Target, 4a-hydroxytetrahydrobiopterin dehydratase from the Bacteroidota/Chlorobiota group: MWKETDGKLQQTFKFKDFSEAFAFMTRVALAAESMQHHPDWSNEYNKVNISLCTHDAGDVITEKDHKLAKAIDKIMA

Starting design, a 92-residue minibinder: SAEELLAYLDDEKVAKDLEFFEKALLEYMKDGGVKISFRTFRRLVTTFLNWAIAKAKGDKRKAKYYQREMLRVLREAGADGLIADIKEIFSQ

This is the structural model for those sequences.
């Protein structure tokens, strides 16, 4: 569930172990590359924190962020 | 392309090589409490995947190119602690 805070879409994803987190991060990286729109994130073993905004639009949420959020949700489905 | 990389994630040879990279990365991050940015992770994993795919296809020229590229990306990212493990993967 994406939360809108600080002008960003933010969500934390928890996995069983690092292998599942790594597989998720790999697919997110490739989706972001395909869409030419990149998130910020942090990872702590089985946890991945993702923040989405559009820097070249003045650090605000745009349609690109919503599209990437939907793509990330599909990876989790 | 990203689509090609995605298609190869299920390839048996590529998946096995990627598992070695995953284990090396985990050990590296645990040892130093190191955090990896999205940009660094993307560069490392896409470069590694391009190597693994070239290796799986028997493309020696591209495989050698991506070996050099991977070492360059590791040094630029300050991830020198991964270099020995990554070289070991390349030699297998």

The site centers on a target helix carrying F18, F22, M25, T26, R27, A29, L30, E33 and S34. Beside it lie the target's loop residues H38, P39 and Y45 and strand residue W41. The binder meets this largely nonpolar surface with its first three helices. All structures and shifts in binding described here are computed predictions, unconfirmed by experiment. Every change is in the binder, and target residues are marked as such.

## Mutant 1

With A2N, L9A, F38K and F41L, the mutant scores far below the starting design and has no reliable pose. Binder L9 originally covers target T26, R27 and L30, while F38 and F41 in helix 3 both meet target A29 and W41. Shrinking two nonpolar side chains and putting a charge in place of a third probably undermines this core.

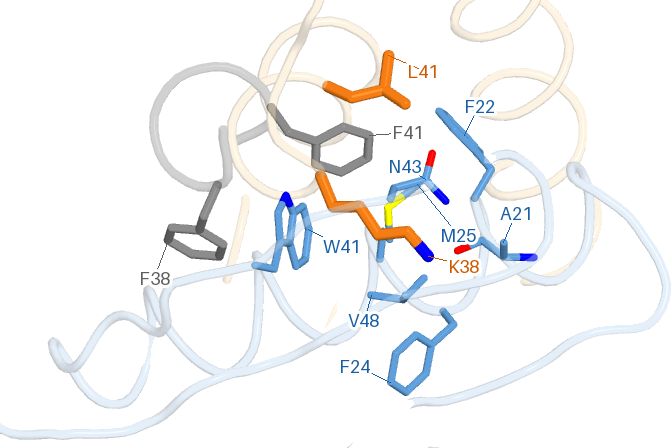
F38K and F41L overlaid on the earlier pose near target F22, M25 and W41, with old side chains gray, new ones orange and the target blue. Dashes in these pictures mark polar contacts in a single prediction; a bond that most other predictions lack is treated as absent in the text.

## Mutant 2

L9H, F21K and I36V rank far lower than the start, with no dependable placement. Polar groups replace the binder's nonpolar contacts with target L30 and F22, a likely cost. Binder I36 hydrogen-bonds to target W41 through its backbone, which valine could in principle also do.

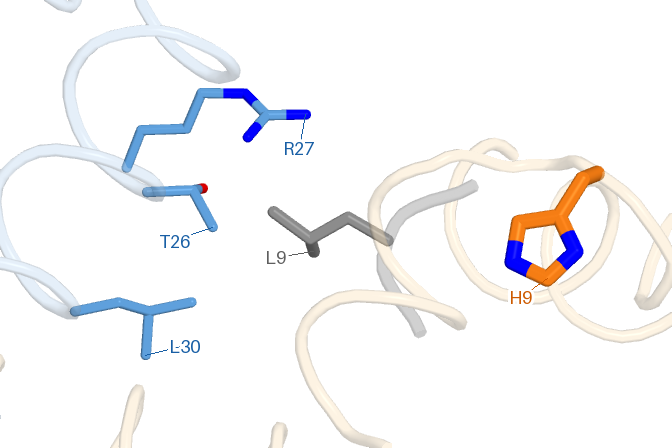
L9H overlaid on the earlier pose, beside target T26, R27 and L30.

## Mutant 3

E22A, R39E and T46M score above the start, and this becomes the best design so far. Binder A22 gives up the glutamate's contact with target F18 and hydrogen bond to target S19, but still touches target F22. M46 lies against target L30 and E33, where threonine only grazed L30, and E39 now brushes target H38. Removing a charge beside aromatic rings and extending nonpolar coverage may both help.

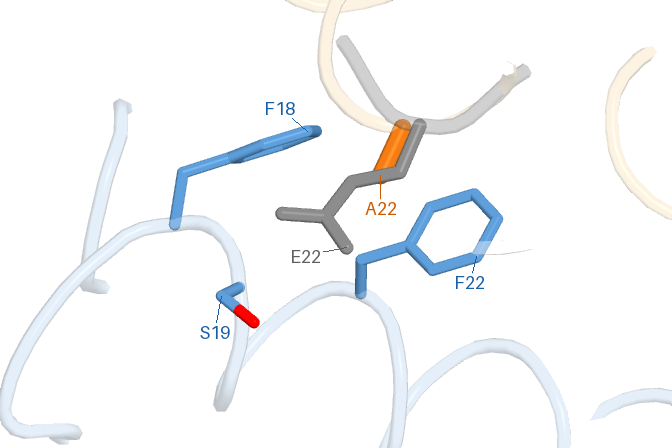
E22A with target F18, S19 and F22.

## Mutant 4

L6M, I36W, F38H and F41S put the mutant far below the best design so far, and its pose is uncertain. Binder F41 normally spans target F22, M25, T26, A29 and W41. Serine cannot fill that space, and histidine at 38 is more polar than phenylalanine, so these are the likeliest causes.

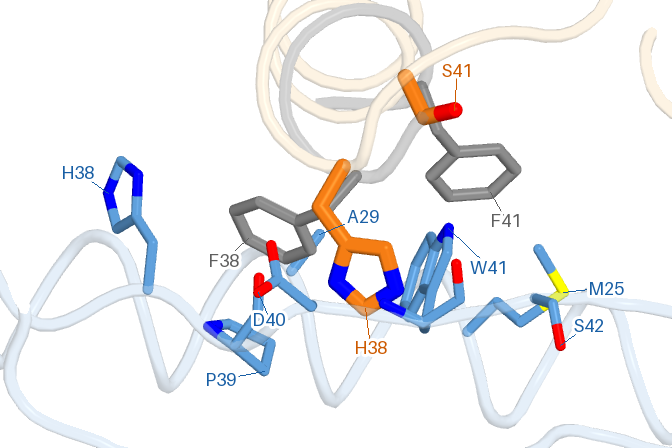
F38H and F41S overlaid on the earlier pose, near target M25, A29, H38 and W41.

## Mutant 5

The combination E39S, R42M and L49F ranks far lower, without a trustworthy pose. Methionine cannot make binder R42's salt bridge to target E33, and phenylalanine may crowd the spot where L49 meets target L30. Neither effect is isolated.

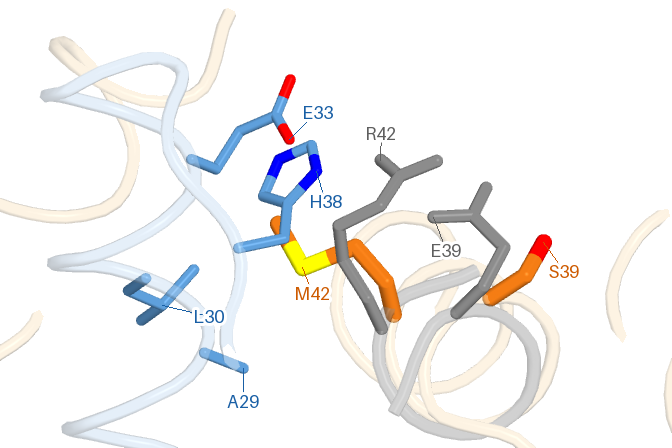
R42M and E39S with target A29, L30, E33 and H38.

## Mutant 6

K35R, F41Y, R42Y and V45A score far below the best design so far, leaving the docking unresolved. Tyrosine at 41 would bring a hydroxyl into a mostly nonpolar pocket. Y42 gives up the charge that pairs with target E33, and A45 offers less to target T26 than valine does.

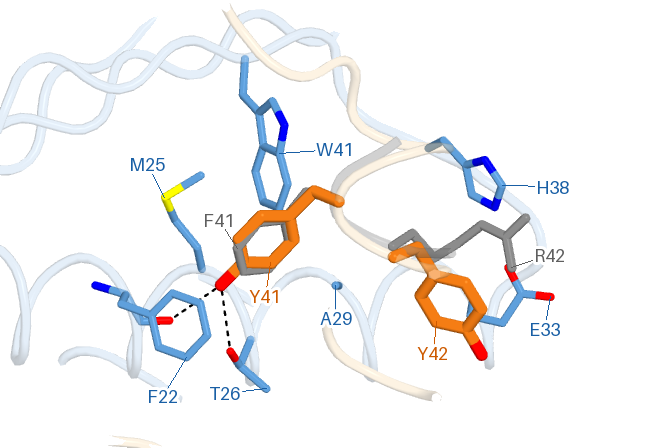
F41Y and R42Y among target F22, M25, E33 and W41.

## Mutant 7

A mutant carrying L18Q, A22S and F38L ranks far lower and has no settled pose. Binder positions 18 and 22 in helix 2 both face target F22, and both become more polar. Leucine may also be a poor substitute for the F38 ring, which fits among target A29, A32, H38, P39 and W41.

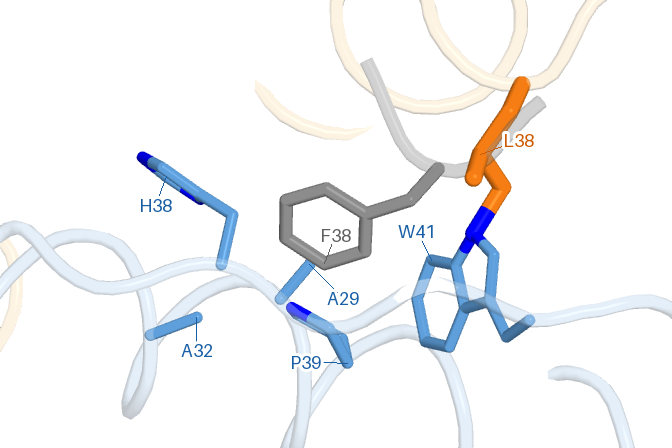
F38L with target A29, A32, H38, P39 and W41.

## Mutant 8

E3Q, L6I, L18Y and F38L also score far below the best design so far, with no reliable placement. The repeat of F38L suggests that nonpolar character alone is insufficient there. However, the side chains facing target L30 (position 6) and target F22 (position 18) change shape too.

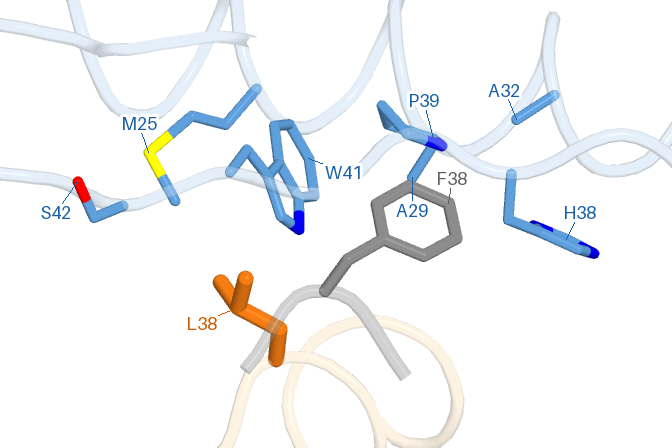
F38L beside target M25, A29, H38 and W41.

## Mutant 9

With A2L, L25T and L49H, the design ranks far lower and cannot be placed with confidence. Binder A2 sits close against target L30, E33 and S34, where leucine may not fit. The other changes put polar groups in place of leucines covering target F18 and F22 (position 25) and target L30 (position 49).

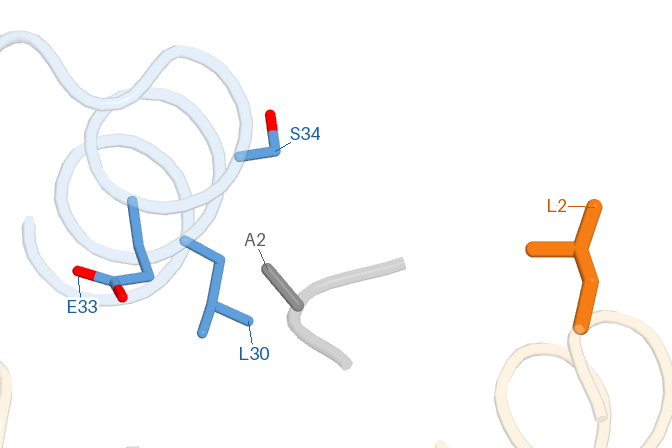
A2L overlaid on the earlier pose, beside target L30, E33 and S34.

## Mutant 10

L18E, A22D and K35R score far below the best design so far, and the pose is unclear. Two carboxylates would flank the ring of target F22, where shedding their water is probably costly. Arginine at 35 could in principle keep the lysine's salt bridge to target E44.

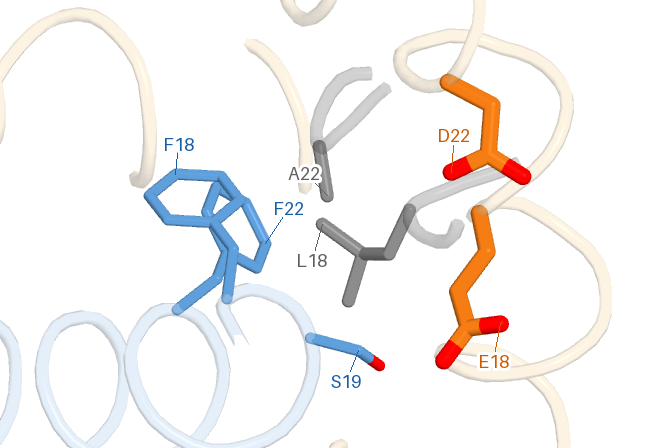
A22D and L18E overlaid on the earlier pose, near target F18, S19 and F22.

## Mutant 11

L5F, D10S and A22L rank far lower, again without a dependable pose. Serine removes the charge that pairs binder D10 with target R27. The other changes add bulk against target L30 and F22, possibly more than the existing fit allows.

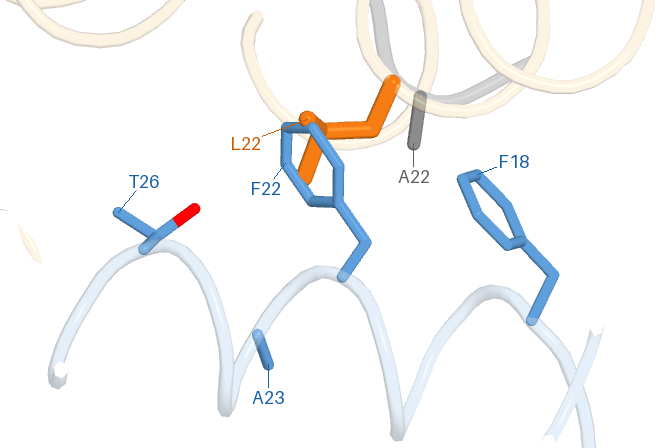
A22L overlaid on the earlier pose, near target F18, F22, A23 and T26.

## Mutant 12

The set F21Y, M29I and R42M scores far below the best design so far, with uncertain docking. It forfeits the salt bridge to target E33, adds a hydroxyl near target F22, and branches a side chain that only skims target F18 and N43. The contacts do not single out a cause.

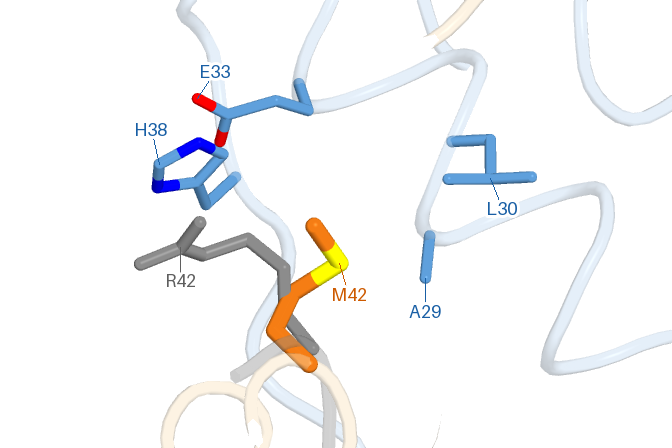
R42M with target A29, L30, E33 and H38.

## Mutant 13

I36L, R42L, V45I and E88K rank higher, and all four carry forward in the new best design so far. Binder L42 trades the salt bridge for close contact with target A29 and E33, so that charge pair is dispensable in this setting. I45 reaches target F22 as well as T26, and E39 now sits against target H38.

L36 only grazes target W41, without the earlier backbone hydrogen bond, and position 88 stays off the interface. The binder also loses K35's salt bridge to target E44 and M46's contact with target L30. Better nonpolar packing along helix 3 may outweigh these losses.

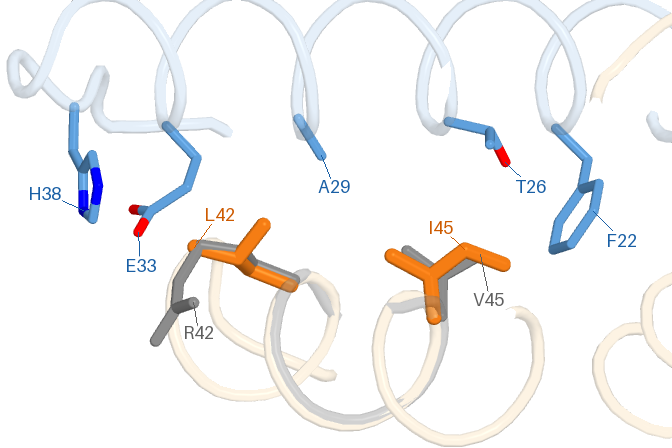
R42L and V45I with target F22, T26, A29, E33 and H38.

## Mutant 14

L5Y, F21L, S37N and E39Q score below the best design so far. Each keeps its target partner: L30, F22, W41 and H38, respectively. Q39 retains the hydrogen bond but packs less closely. Binder A2 loses target L30 and E33, and binder E3 loses target S34, perhaps because the larger Y5 displaces the start of helix 1.

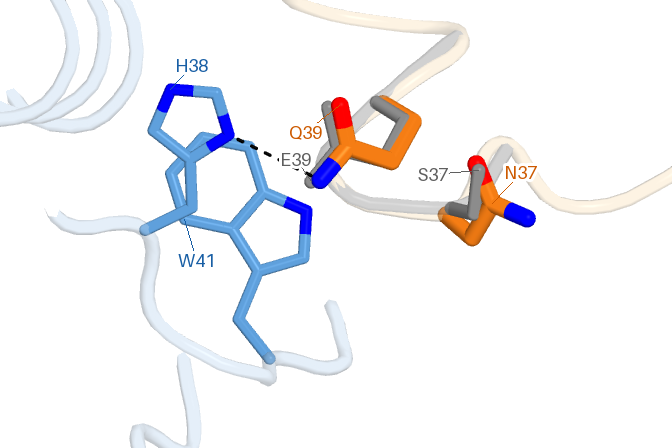
E39Q and S37N with target H38 and W41.

## Mutant 15

L5F, L25F and M46F rank far lower. The new rings keep the old contacts, and F46 adds target L30. Yet binder A2, E3 and L18 lose touch with target E33, S34 and F22, respectively. The extra bulk appears to push neighboring residues off the surface.

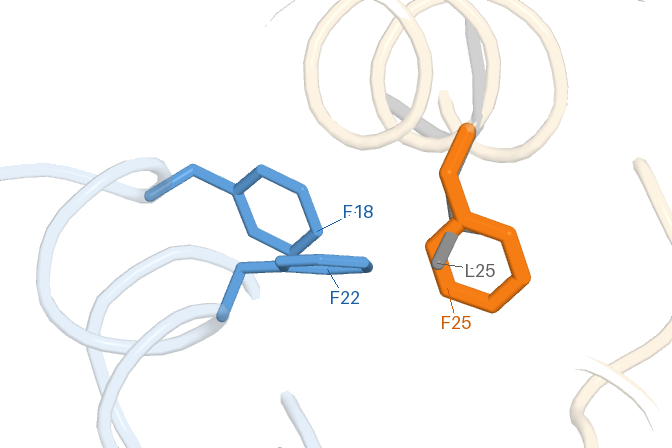
L25F with target F18 and F22.

## Mutant 16

With L6N, A22I, F38Y and F41Y, the mutant scores far below the best design so far and lacks a credible pose. Both central rings gain hydroxyls that may be hard to accommodate around target A29 and W41. Asparagine also brings polarity to target L30, and isoleucine adds bulk at target F22.

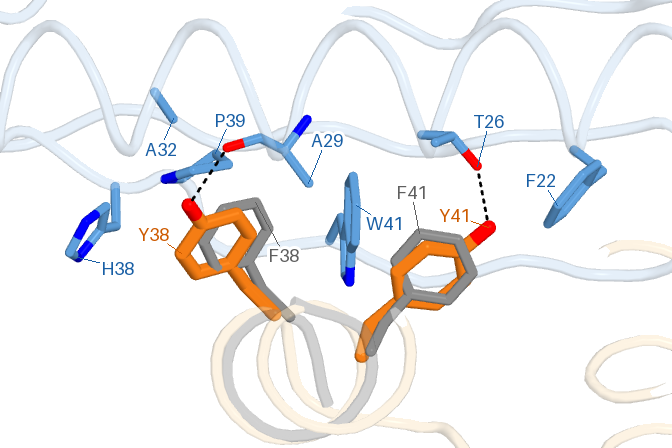
F38Y and F41Y among target F22, A29, H38 and W41.

## Mutant 17

D10Q, A22W and L25V rank far lower. Binder Q10 loses the salt bridge to target R27, and V25 no longer reaches target F18 or F22. W22 covers both of those rings, and binder E19 gains a hydrogen bond to target S19. These gains apparently fail to compensate, especially as binder L9, F21 and L26 lose target R27, F22 and Y45, respectively.

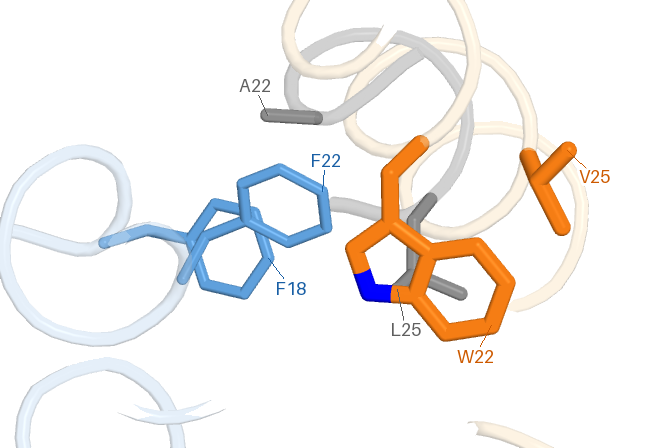
A22W and L25V with target F18 and F22.

## Mutant 18

L6A, I45V and K88R score about level with the best design so far and are not kept. Binder A6 still touches target L30, V45 keeps target T26 but loses F22, and R88 is away from the interface. Binder M29 also loses target F18. The tie suggests that isoleucine at 45 was not the main source of mutant 13's gain.

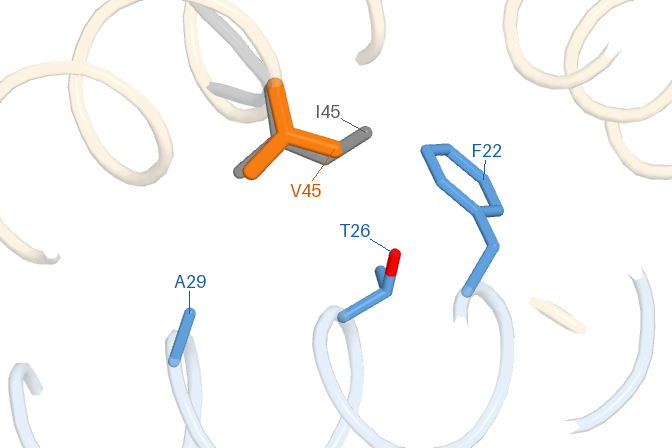
I45V with target F22, T26 and A29.

## What the predictions favor

The best design overall is mutant 13, which includes the changes from mutant 3. It ranks far higher than the start and has a confidently predicted interface.

Final sequence: SAEELLAYLDDEKVAKDLEFFAKALLEYMKDGGVKLSFETFLRLIMTFLNWAIAKAKGDKRKAKYYQREMLRVLREAGADGLIADIKKIFSQ

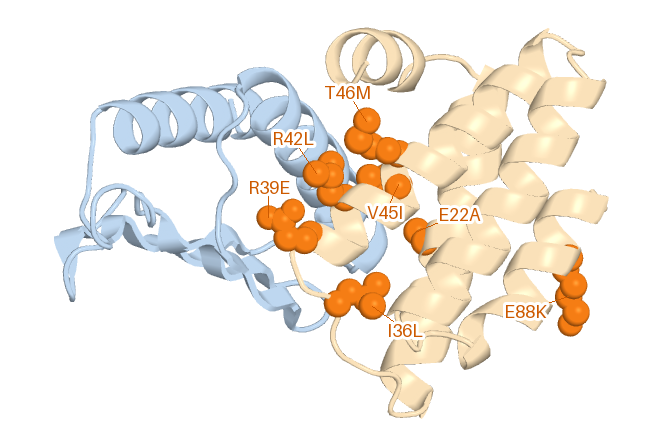
The final complex, with the target pale blue, the binder pale orange and side chains that differ from the start as orange spheres.

The predictions favor a closely fitted nonpolar face, although changes always come in groups, so single-position preferences are inferences. Binder F38 and F41 appear to anchor it around target M25, A29, H38, P39 and W41. Every mutant that alters either scores far lower, even with leucine or tyrosine.

Target F18 and F22 suit binder L18, F21, a small A22 and L25. Target L30 suits A2, L5, L9 and L49, with leucine or alanine at 6. Along helix 3, the favored residues are L42 and M46 beside target E33, and isoleucine or valine at 45 over target T26. At the edges, the best design pairs D10 with target R27 and E39 with target H38.

The predictions disfavor polar or charged groups against target F22 and L30, and larger aromatic rings at binder positions 5, 22, 25 and 46, where added bulk accompanies lost contacts nearby.